Side-chain changes in a nanobody designed against a bacterial plasmid stabilization protein

The target is a bacterial plasmid stabilization protein, possibly one domain of it: MYTIVVSHSAEKDLERLPNAILKRVVIAIDGLASEPRPSGCKKLKGEKEQLYRVRIGDYRIIYMIADKIQVVDIRRIRHRKEVYE

The starting nanobody, numbered sequentially like the target, is: QVQLQESGGGLVQAGGSLRLSCAASGTIFSPNFMGWYRQAPGKERELVAGINRGGTAFYADSVKSRFTISRDNAKNTVYLQMNSLKPEDTAVYYCAAKFWRGTAETYWGQGTQVTVSS

Structure prediction before any mutation:
Amino acid sequence: MYTIVVSHSAEKDLERLPNAILKRVVIAIDGLASEPRPSGCKKLKGEKEQLYRVRIGDYRIIYMIADKIQVVDIRRIRHRKEVYE
Amino acid sequence: QVQLQESGGGLVQAGGSLRLSCAASGTIFSPNFMGWYRQAPGKERELVAGINRGGTAFYADSVKSRFTISRDNAKNTVYLQMNSLKPEDTAVYYCAAKFWRGTAETYWGQGTQVTVSS
């Protein structure tokens, strides 16, 4: 079981989600504790940290995995259009 | 420690209504998310309804339009108004509160039985 940590930015992102997305994100974040690399996750290239993303509709959960201390750090939850800004 | 106390369960005839309440105590912080899960015998626990601190609510498809979730942030209390109850709604209902301030923590109530007779 991994410990889930939620960054300050991700906490604020969570409060802005549409209702259908919030439901799916809550389930997805809980699932990362038992499986930090679920089907459909993608490792982000070129990152020194082990950053991953999971797609939830038009949103993405961006998180880091620290396997040695068994932590998943939720960094951002952003609409895909916001990623390019 | 954070403790959740559920109330409002019981036996009701099909078509009837119940209102569940769940109060979180043992913290000065408002939970980022509060929700109701249910578990019928032999089935997995399912998320029925949830509401974030800002009031954004969602529902499982099976209960949409019949159930309404609300919360009182000052009392750290969540409510589930259950109308037009069906025998299929029979389950133990669990309240959950999630805190996303640093380490994510989820606290669970002991559960309250809801039984809907035909």

Every structure and outcome here is computed, and none rests on a binding measurement.

The first variant, Thr103Ile in the binder's CDR3, gives a predicted gain. Threonine only grazes the target strand at Thr3, Ile4 and Val5, whereas isoleucine rests against Thr3. The larger, nonpolar side chain probably covers this surface better, although binder Ala57 loses a backbone hydrogen bond to target Asn19. The variant becomes the running best.

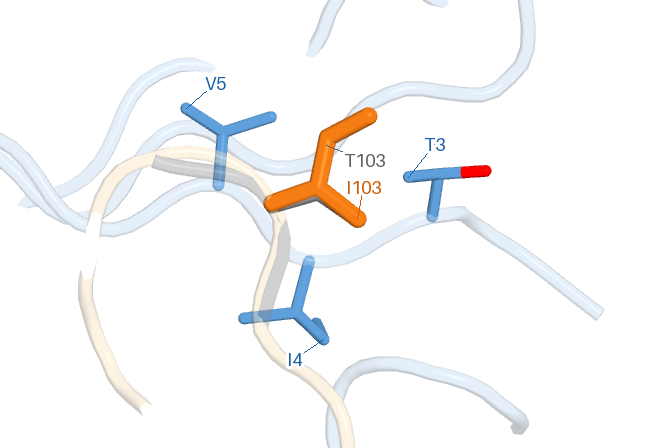
Thr103Ile beside target Thr3, Ile4 and Val5, with the old side chain gray, the new one orange and target residues blue. These views use one predicted model apiece and draw its polar contacts as dashes; a bond that most other predictions lack is treated as absent in the text.

With Gly54Arg in CDR2, the modelled interaction gets stronger. Glycine scarcely reaches Glu15 on a target helix, while arginine lies against it, and binder Tyr59 gains a backbone hydrogen bond to target Lys23. A long, positive side chain plausibly suits this acidic spot, though it forms no salt bridge. Arg54 is carried forward.

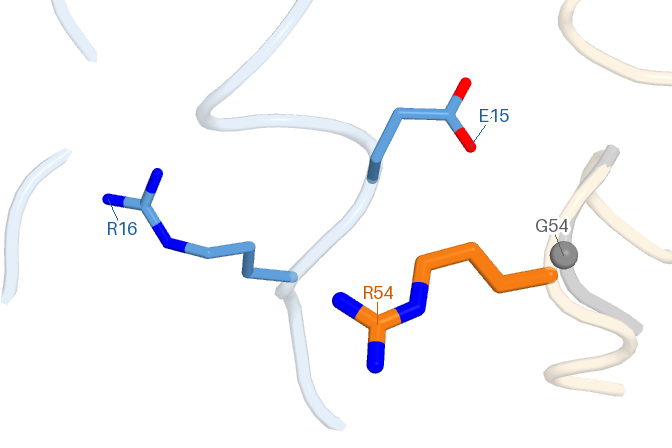
Gly54Arg with target Glu15 and Arg16.

Trp100Tyr in CDR3 brings a large predicted loss. Tryptophan spans a hydrophobic patch formed by target Val6, Leu14 and Val26. Tyrosine keeps Val6 and Leu14 and hydrogen-bonds to target Asp30, but gives up Val26. Binder Leu47 picks up target Lys23, while Tyr59 loses its bond there and Phe58 leaves target Asn19. In this setting, the new polar bond apparently cannot make up for the lost contacts, and Trp100 stays.

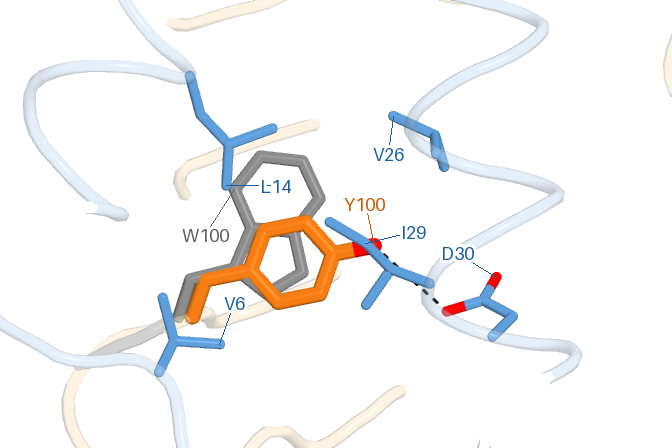
Trp100Tyr with target Val6, Leu14, Val26, Ile29 and Asp30.

Combining Asn52Leu and Arg53Asn in CDR2 with Lys98Val in CDR3 makes the modelled interaction much weaker, and the nanobody can no longer be placed reliably. In the running best, Asn52 touches target Leu22, Arg53 forms salt bridges with target Glu11 and Glu15, and Lys98 pairs with target Asp30 while lying against Val26. Removing those positive charges is a plausible cause, but the changes cannot be judged separately. None is kept.

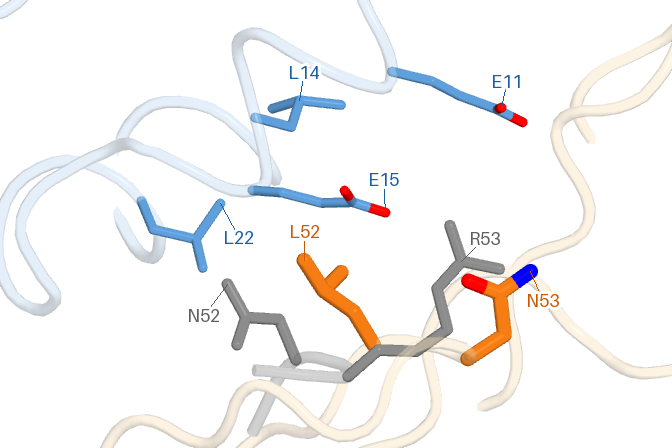
Asn52Leu and Arg53Asn with target Glu11, Leu14, Glu15 and Leu22.

A variant carrying Ala57Val and Phe58Val in CDR2, along with Lys98Arg, shows a predicted loss. Position 57 still only brushes target Asn19, and Val58 reaches target Asn19, Leu22 and Lys23 as phenylalanine does. Arg98 preserves the salt bridge to target Asp30, but both it and binder Phe33 are out of contact with target Val26. Uncovering that hydrophobic residue may outweigh a new salt bridge between binder Asp61 and target Lys23. The running best is unchanged.

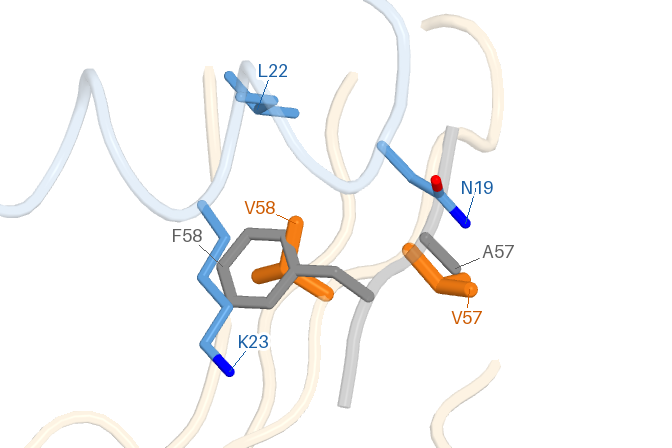
Phe58Val and Ala57Val with target Asn19, Leu22 and Lys23.

Phe33Ile in CDR1 leaves the predicted binding about the same. Phenylalanine contacts target Val26, and isoleucine contacts both Val26 and Leu22. Binder Phe58 trades target Asn19 for Val26, and binder Asp61 pairs with target Lys23. A branched aliphatic side chain seems to serve this nonpolar helix face as well as a ring does, but the change is not adopted here.

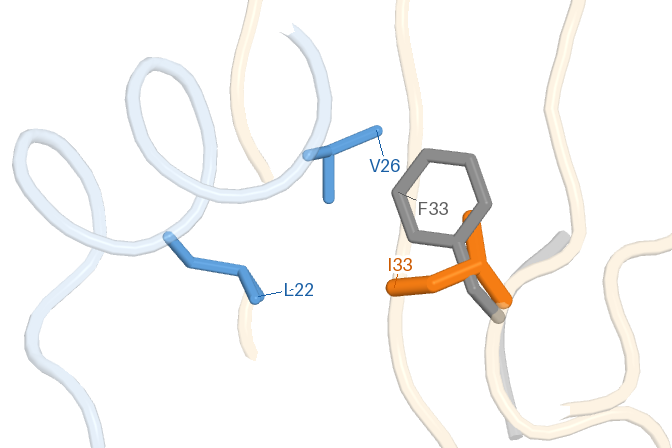
Phe33Ile with target Leu22 and Val26.

Tyr59Asn, Lys98Thr and Trp100Leu together cause a large predicted loss, with no dependable binding arrangement. Tyr59, in CDR2, bonds to target Lys23 through the backbone, which need not depend on its side chain. The other changes remove the charge facing target Asp30 and shrink the residue covering target Val6, Leu14 and Val26. Either could be damaging, and the variant is dropped.

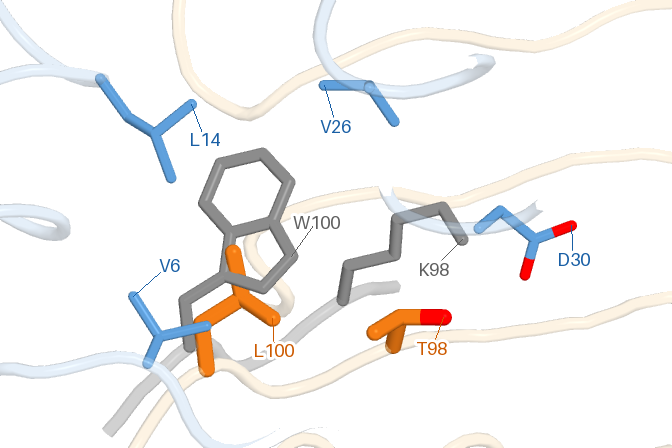
Trp100Leu and Lys98Thr with target Val6, Leu14, Val26 and Asp30.

Phe58Pro makes little difference to the modelled interaction. Proline retains the contacts with target Leu22 and Lys23 and loses the one with Asn19, while binder Phe33 now also reaches Leu22. An aromatic ring therefore appears dispensable here. Phe58 remains in the running best.

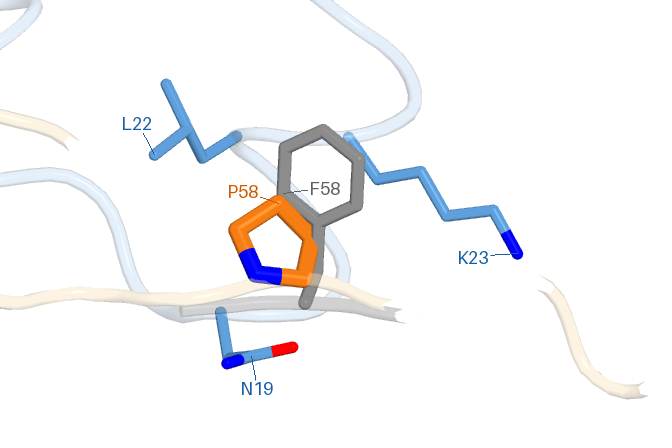
Phe58Pro with target Asn19, Leu22 and Lys23.

Asn52Phe weakens the modelled interaction sharply and leaves the position of the nanobody uncertain. Asparagine sits against target Leu22, a neighbor that might seem to invite a hydrophobic partner. The ring may be too bulky for the space, or CDR2 may need the polar amide, but there is no trustworthy structure to decide between these. Asn52 is retained.

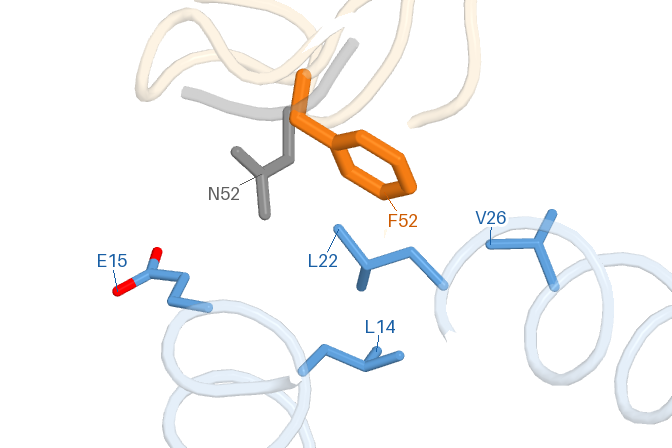
Asn52Phe with target Leu14, Glu15, Leu22 and Val26.

On its own, Trp100Leu produces a large predicted loss. Leucine holds only target Leu14, releasing Val6 and Val26, and binder Phe33 and Phe58 lose target Val26 and Asn19, respectively. Binder Arg101 gains a contact with target Glu11, without rescuing the variant. Leucine is probably too small to span the patch, so the running best stands.

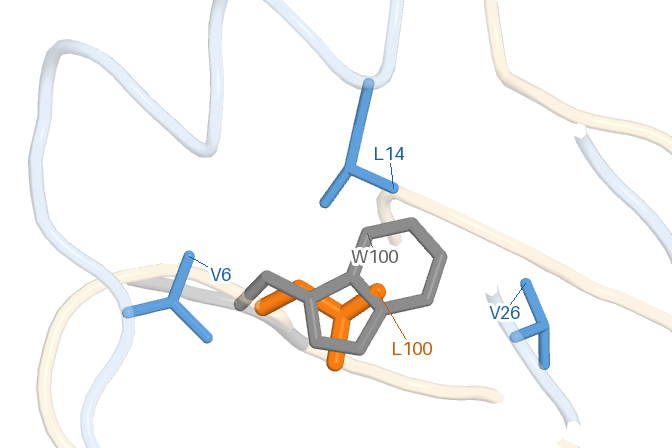
Trp100Leu with target Val6, Leu14 and Val26.

When Ile28Thr and Phe33Ile in CDR1 are combined with Trp100Tyr, the modelled interaction gets stronger. Position 28 makes no steady target contact with either side chain. Ile33 covers target Leu22 and Val26, while Tyr100 lies against target Val6, Leu14, Ile29 and Asp30 and hydrogen-bonds to Asp30. Binder Asn32 adds a contact with target Glu11 and a hydrogen bond to Glu15, and binder Leu47 meets target Lys23. Phe58 and Lys98 let go of target Asn19 and Val26, respectively.

Alone, Trp100Tyr is a large predicted loss and Phe33Ile is neutral, so the gain belongs to the combination. Ile33 may cover the helix in a way that lets tyrosine settle toward target Ile29, although a contribution from Thr28 cannot be excluded. All three changes enter the running best.

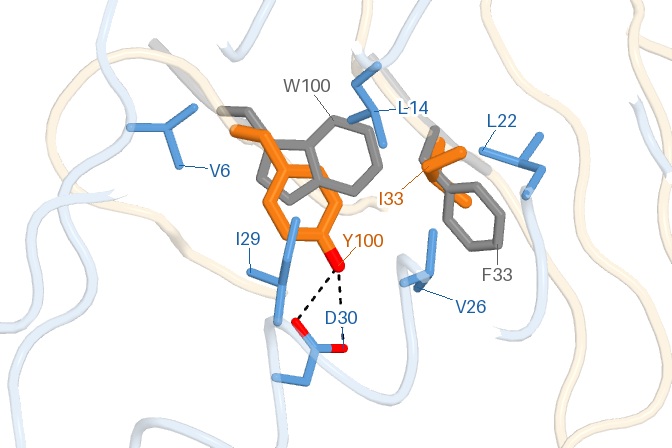
Trp100Tyr and Phe33Ile with target Val6, Leu14, Leu22, Val26, Ile29 and Asp30.

A large predicted loss follows from Phe29Asn in CDR1 together with Arg54His and Tyr100Ile. Binder position 29 loses its faint contact with target Glu11, while His54 stays against target Glu15 and adds a hydrogen bond. Ile100 keeps target Val6 and Leu14 but reaches neither Ile29 nor Asp30. Binder Asn32, Arg53 and Ile103 also lose packing, though Lys98 regains target Val26. The loss of the ring at 100 is a likely contributor, in line with Trp100Leu, but is not isolated here. The variant is set aside.

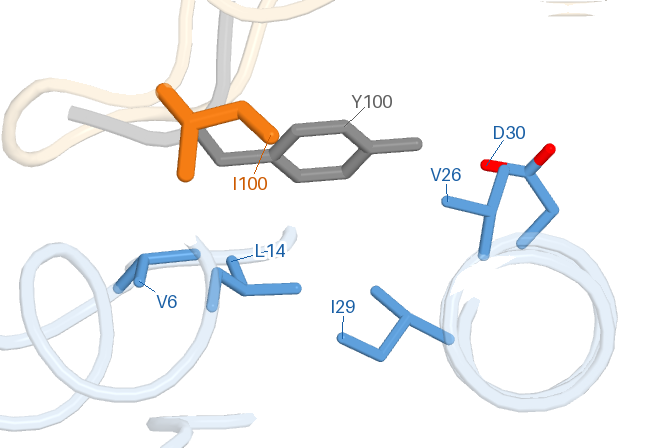
Tyr100Ile with target Val6, Leu14, Val26, Ile29 and Asp30.

With Asn32Lys and Ile33Tyr in CDR1, plus Arg54Tyr, the modelled interaction becomes far weaker and no reliable complex emerges. Asn32 hydrogen-bonds to target Glu11 and Glu15, Ile33 covers target Leu22 and Val26, and Arg54 lies along Glu15. Lysine would match the nearby acids in charge, but larger side chains at 32 and 33 may crowd the interface. The cause is unresolved, and the running best is kept.

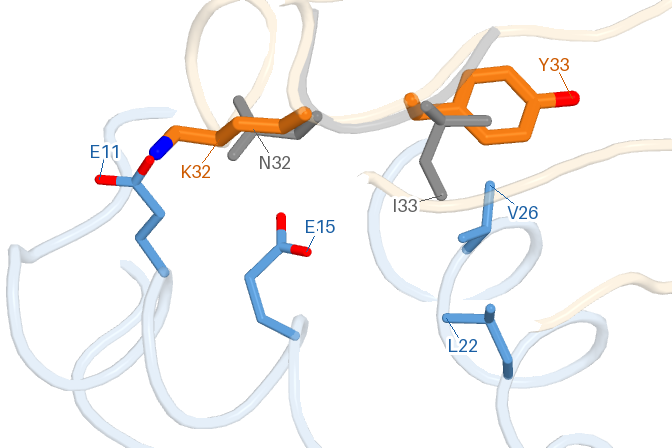
Ile33Tyr and Asn32Lys, laid onto the earlier design's pose, with target Glu11, Glu15, Leu22 and Val26.

Asn32Tyr and Ile33Pro, combined with Gly102Val in CDR3, give a large predicted loss and no credible placement on the target. Besides replacing the CDR1 residues that meet the target's glutamates and Leu22 and Val26, the variant alters a glycine whose backbone hydrogen-bonds to that of target Val6. Valine could hinder this close approach, and proline could distort CDR1. Neither effect is isolated, and none of the changes is retained.

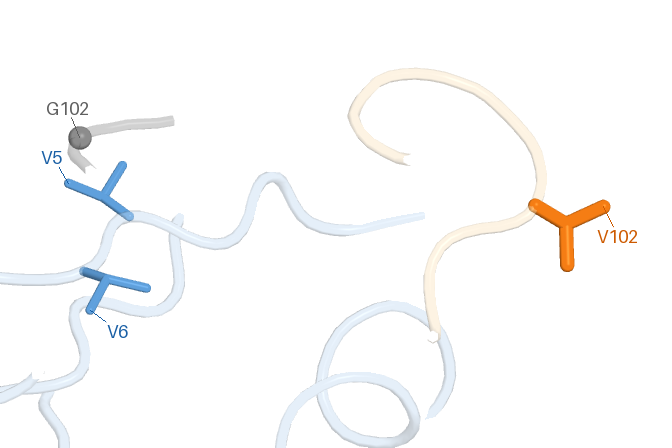
Gly102Val, laid onto the earlier design's pose, with target Val5 and Val6.

Ala57Asn has essentially no effect on predicted binding. Alanine hardly contacts Asn19 in a target loop, whereas asparagine hydrogen-bonds to it through both backbone and side chain. Such bonds may do little more than replace bonds to water. Ala57 stays.

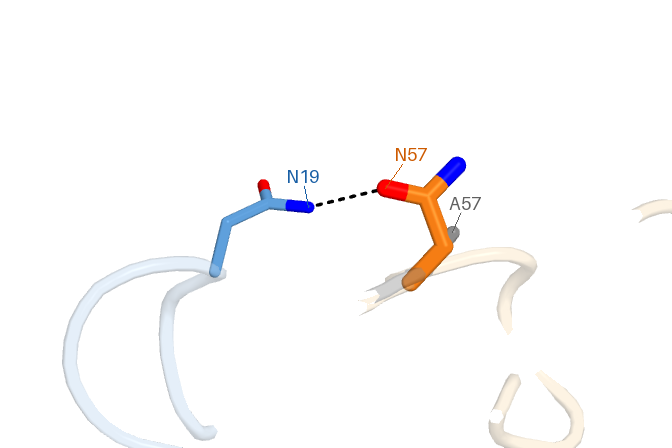
Ala57Asn with target Asn19.

The modelled interaction holds about steady with Ala104Leu in CDR3. Both residues touch target Ile4 and form a backbone-to-backbone hydrogen bond with it. Binder Ile33 and Lys98 gain target Leu14 and Val26, respectively, but Tyr100 loses its hydrogen bond to target Asp30, and these shifts may cancel. The running best keeps alanine.

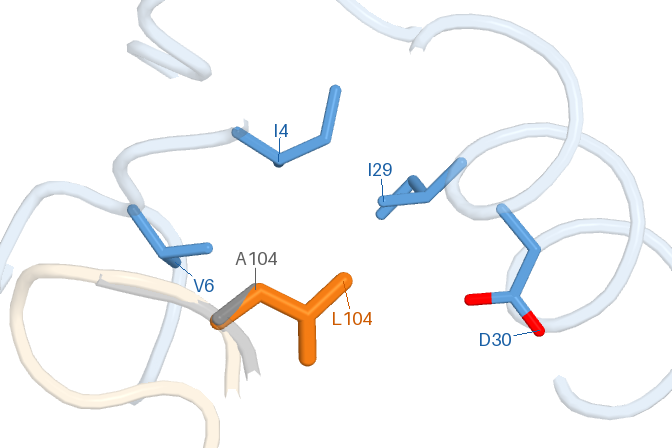
Ala104Leu with target Ile4, Val6, Ile29 and Asp30.

Arg101Gly in CDR3 results in a predicted loss. Arginine leans on target Glu11, while glycine only skims Glu11 and Val6. Binder Tyr100 also slips off target Ile29, although Lys98 regains target Val26. The change probably sacrifices both packing and a favorable charge, and it may loosen the loop. Arg101 is preserved.

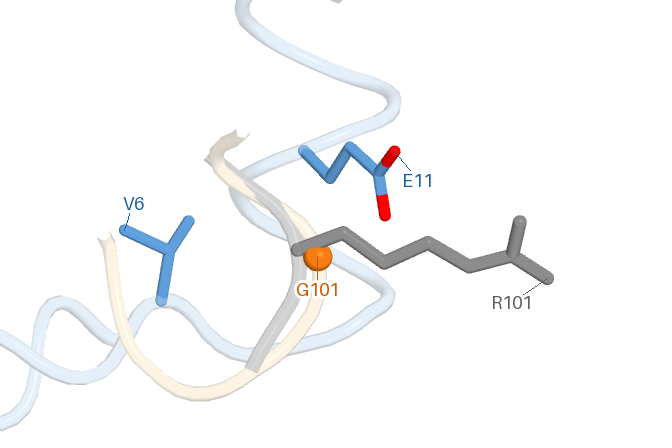
Arg101Gly with target Val6 and Glu11.

Asn32His leaves the modelled interaction roughly unchanged. Histidine keeps the contact and hydrogen bond with target Glu11 but loses the bond to Glu15, which suggests that a compact donor serving Glu11 is sufficient. The change is not carried forward.

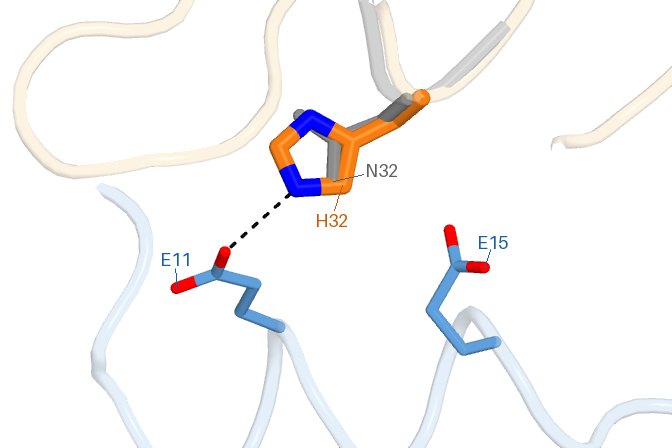
Asn32His with target Glu11 and Glu15.

The best design overall carries Ile28Thr, Phe33Ile, Gly54Arg, Trp100Tyr and Thr103Ile. It shows a large predicted gain over the start, and its interface is modelled with confidence. Its sequence is: QVQLQESGGGLVQAGGSLRLSCAASGTTFSPNIMGWYRQAPGKERELVAGINRRGTAFYADSVKSRFTISRDNAKNTVYLQMNSLKPEDTAVYYCAAKFYRGIAETYWGQGTQVTVSS

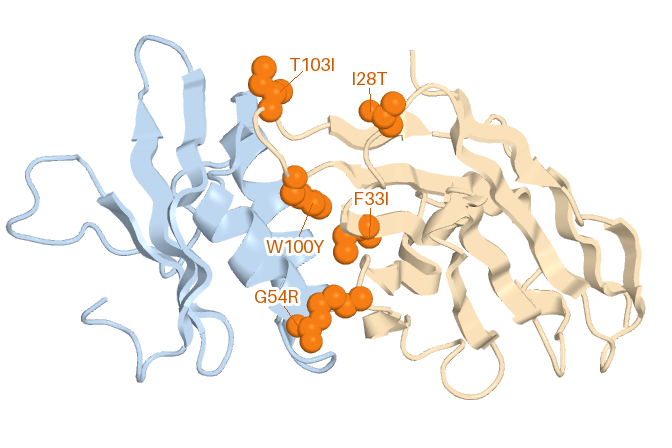
The final complex, with the target pale blue, the binder pale orange and the side chains that differ from the start as orange spheres.

The predictions favor a binder that covers the target's hydrophobic patch with a large aromatic residue at position 100, either tryptophan or, in the company of Ile33 and Thr28, tyrosine. A nonpolar residue at 33 covers target Leu22 and Val26. Along the target strand, binder Gly102 and Ala104 supply backbone hydrogen bonds to Val6 and Ile4, and isoleucine is preferred to threonine at 103.

Around this core, the models favor positive or hydrogen-bonding partners for the target's acidic residues: asparagine or histidine at 32 and arginines at 54 and 101 near Glu11 and Glu15. Arg53 beside Glu15 and Lys98 opposite Asp30 fit this pattern, though neither is changed alone. Positions 57, 58 and 104 tolerate the single changes tried, without predicted benefit. The predictions argue against a smaller aliphatic residue at 100, tyrosine there without its accompanying changes, a bulky hydrophobic replacement for Asn52, and glycine at 101.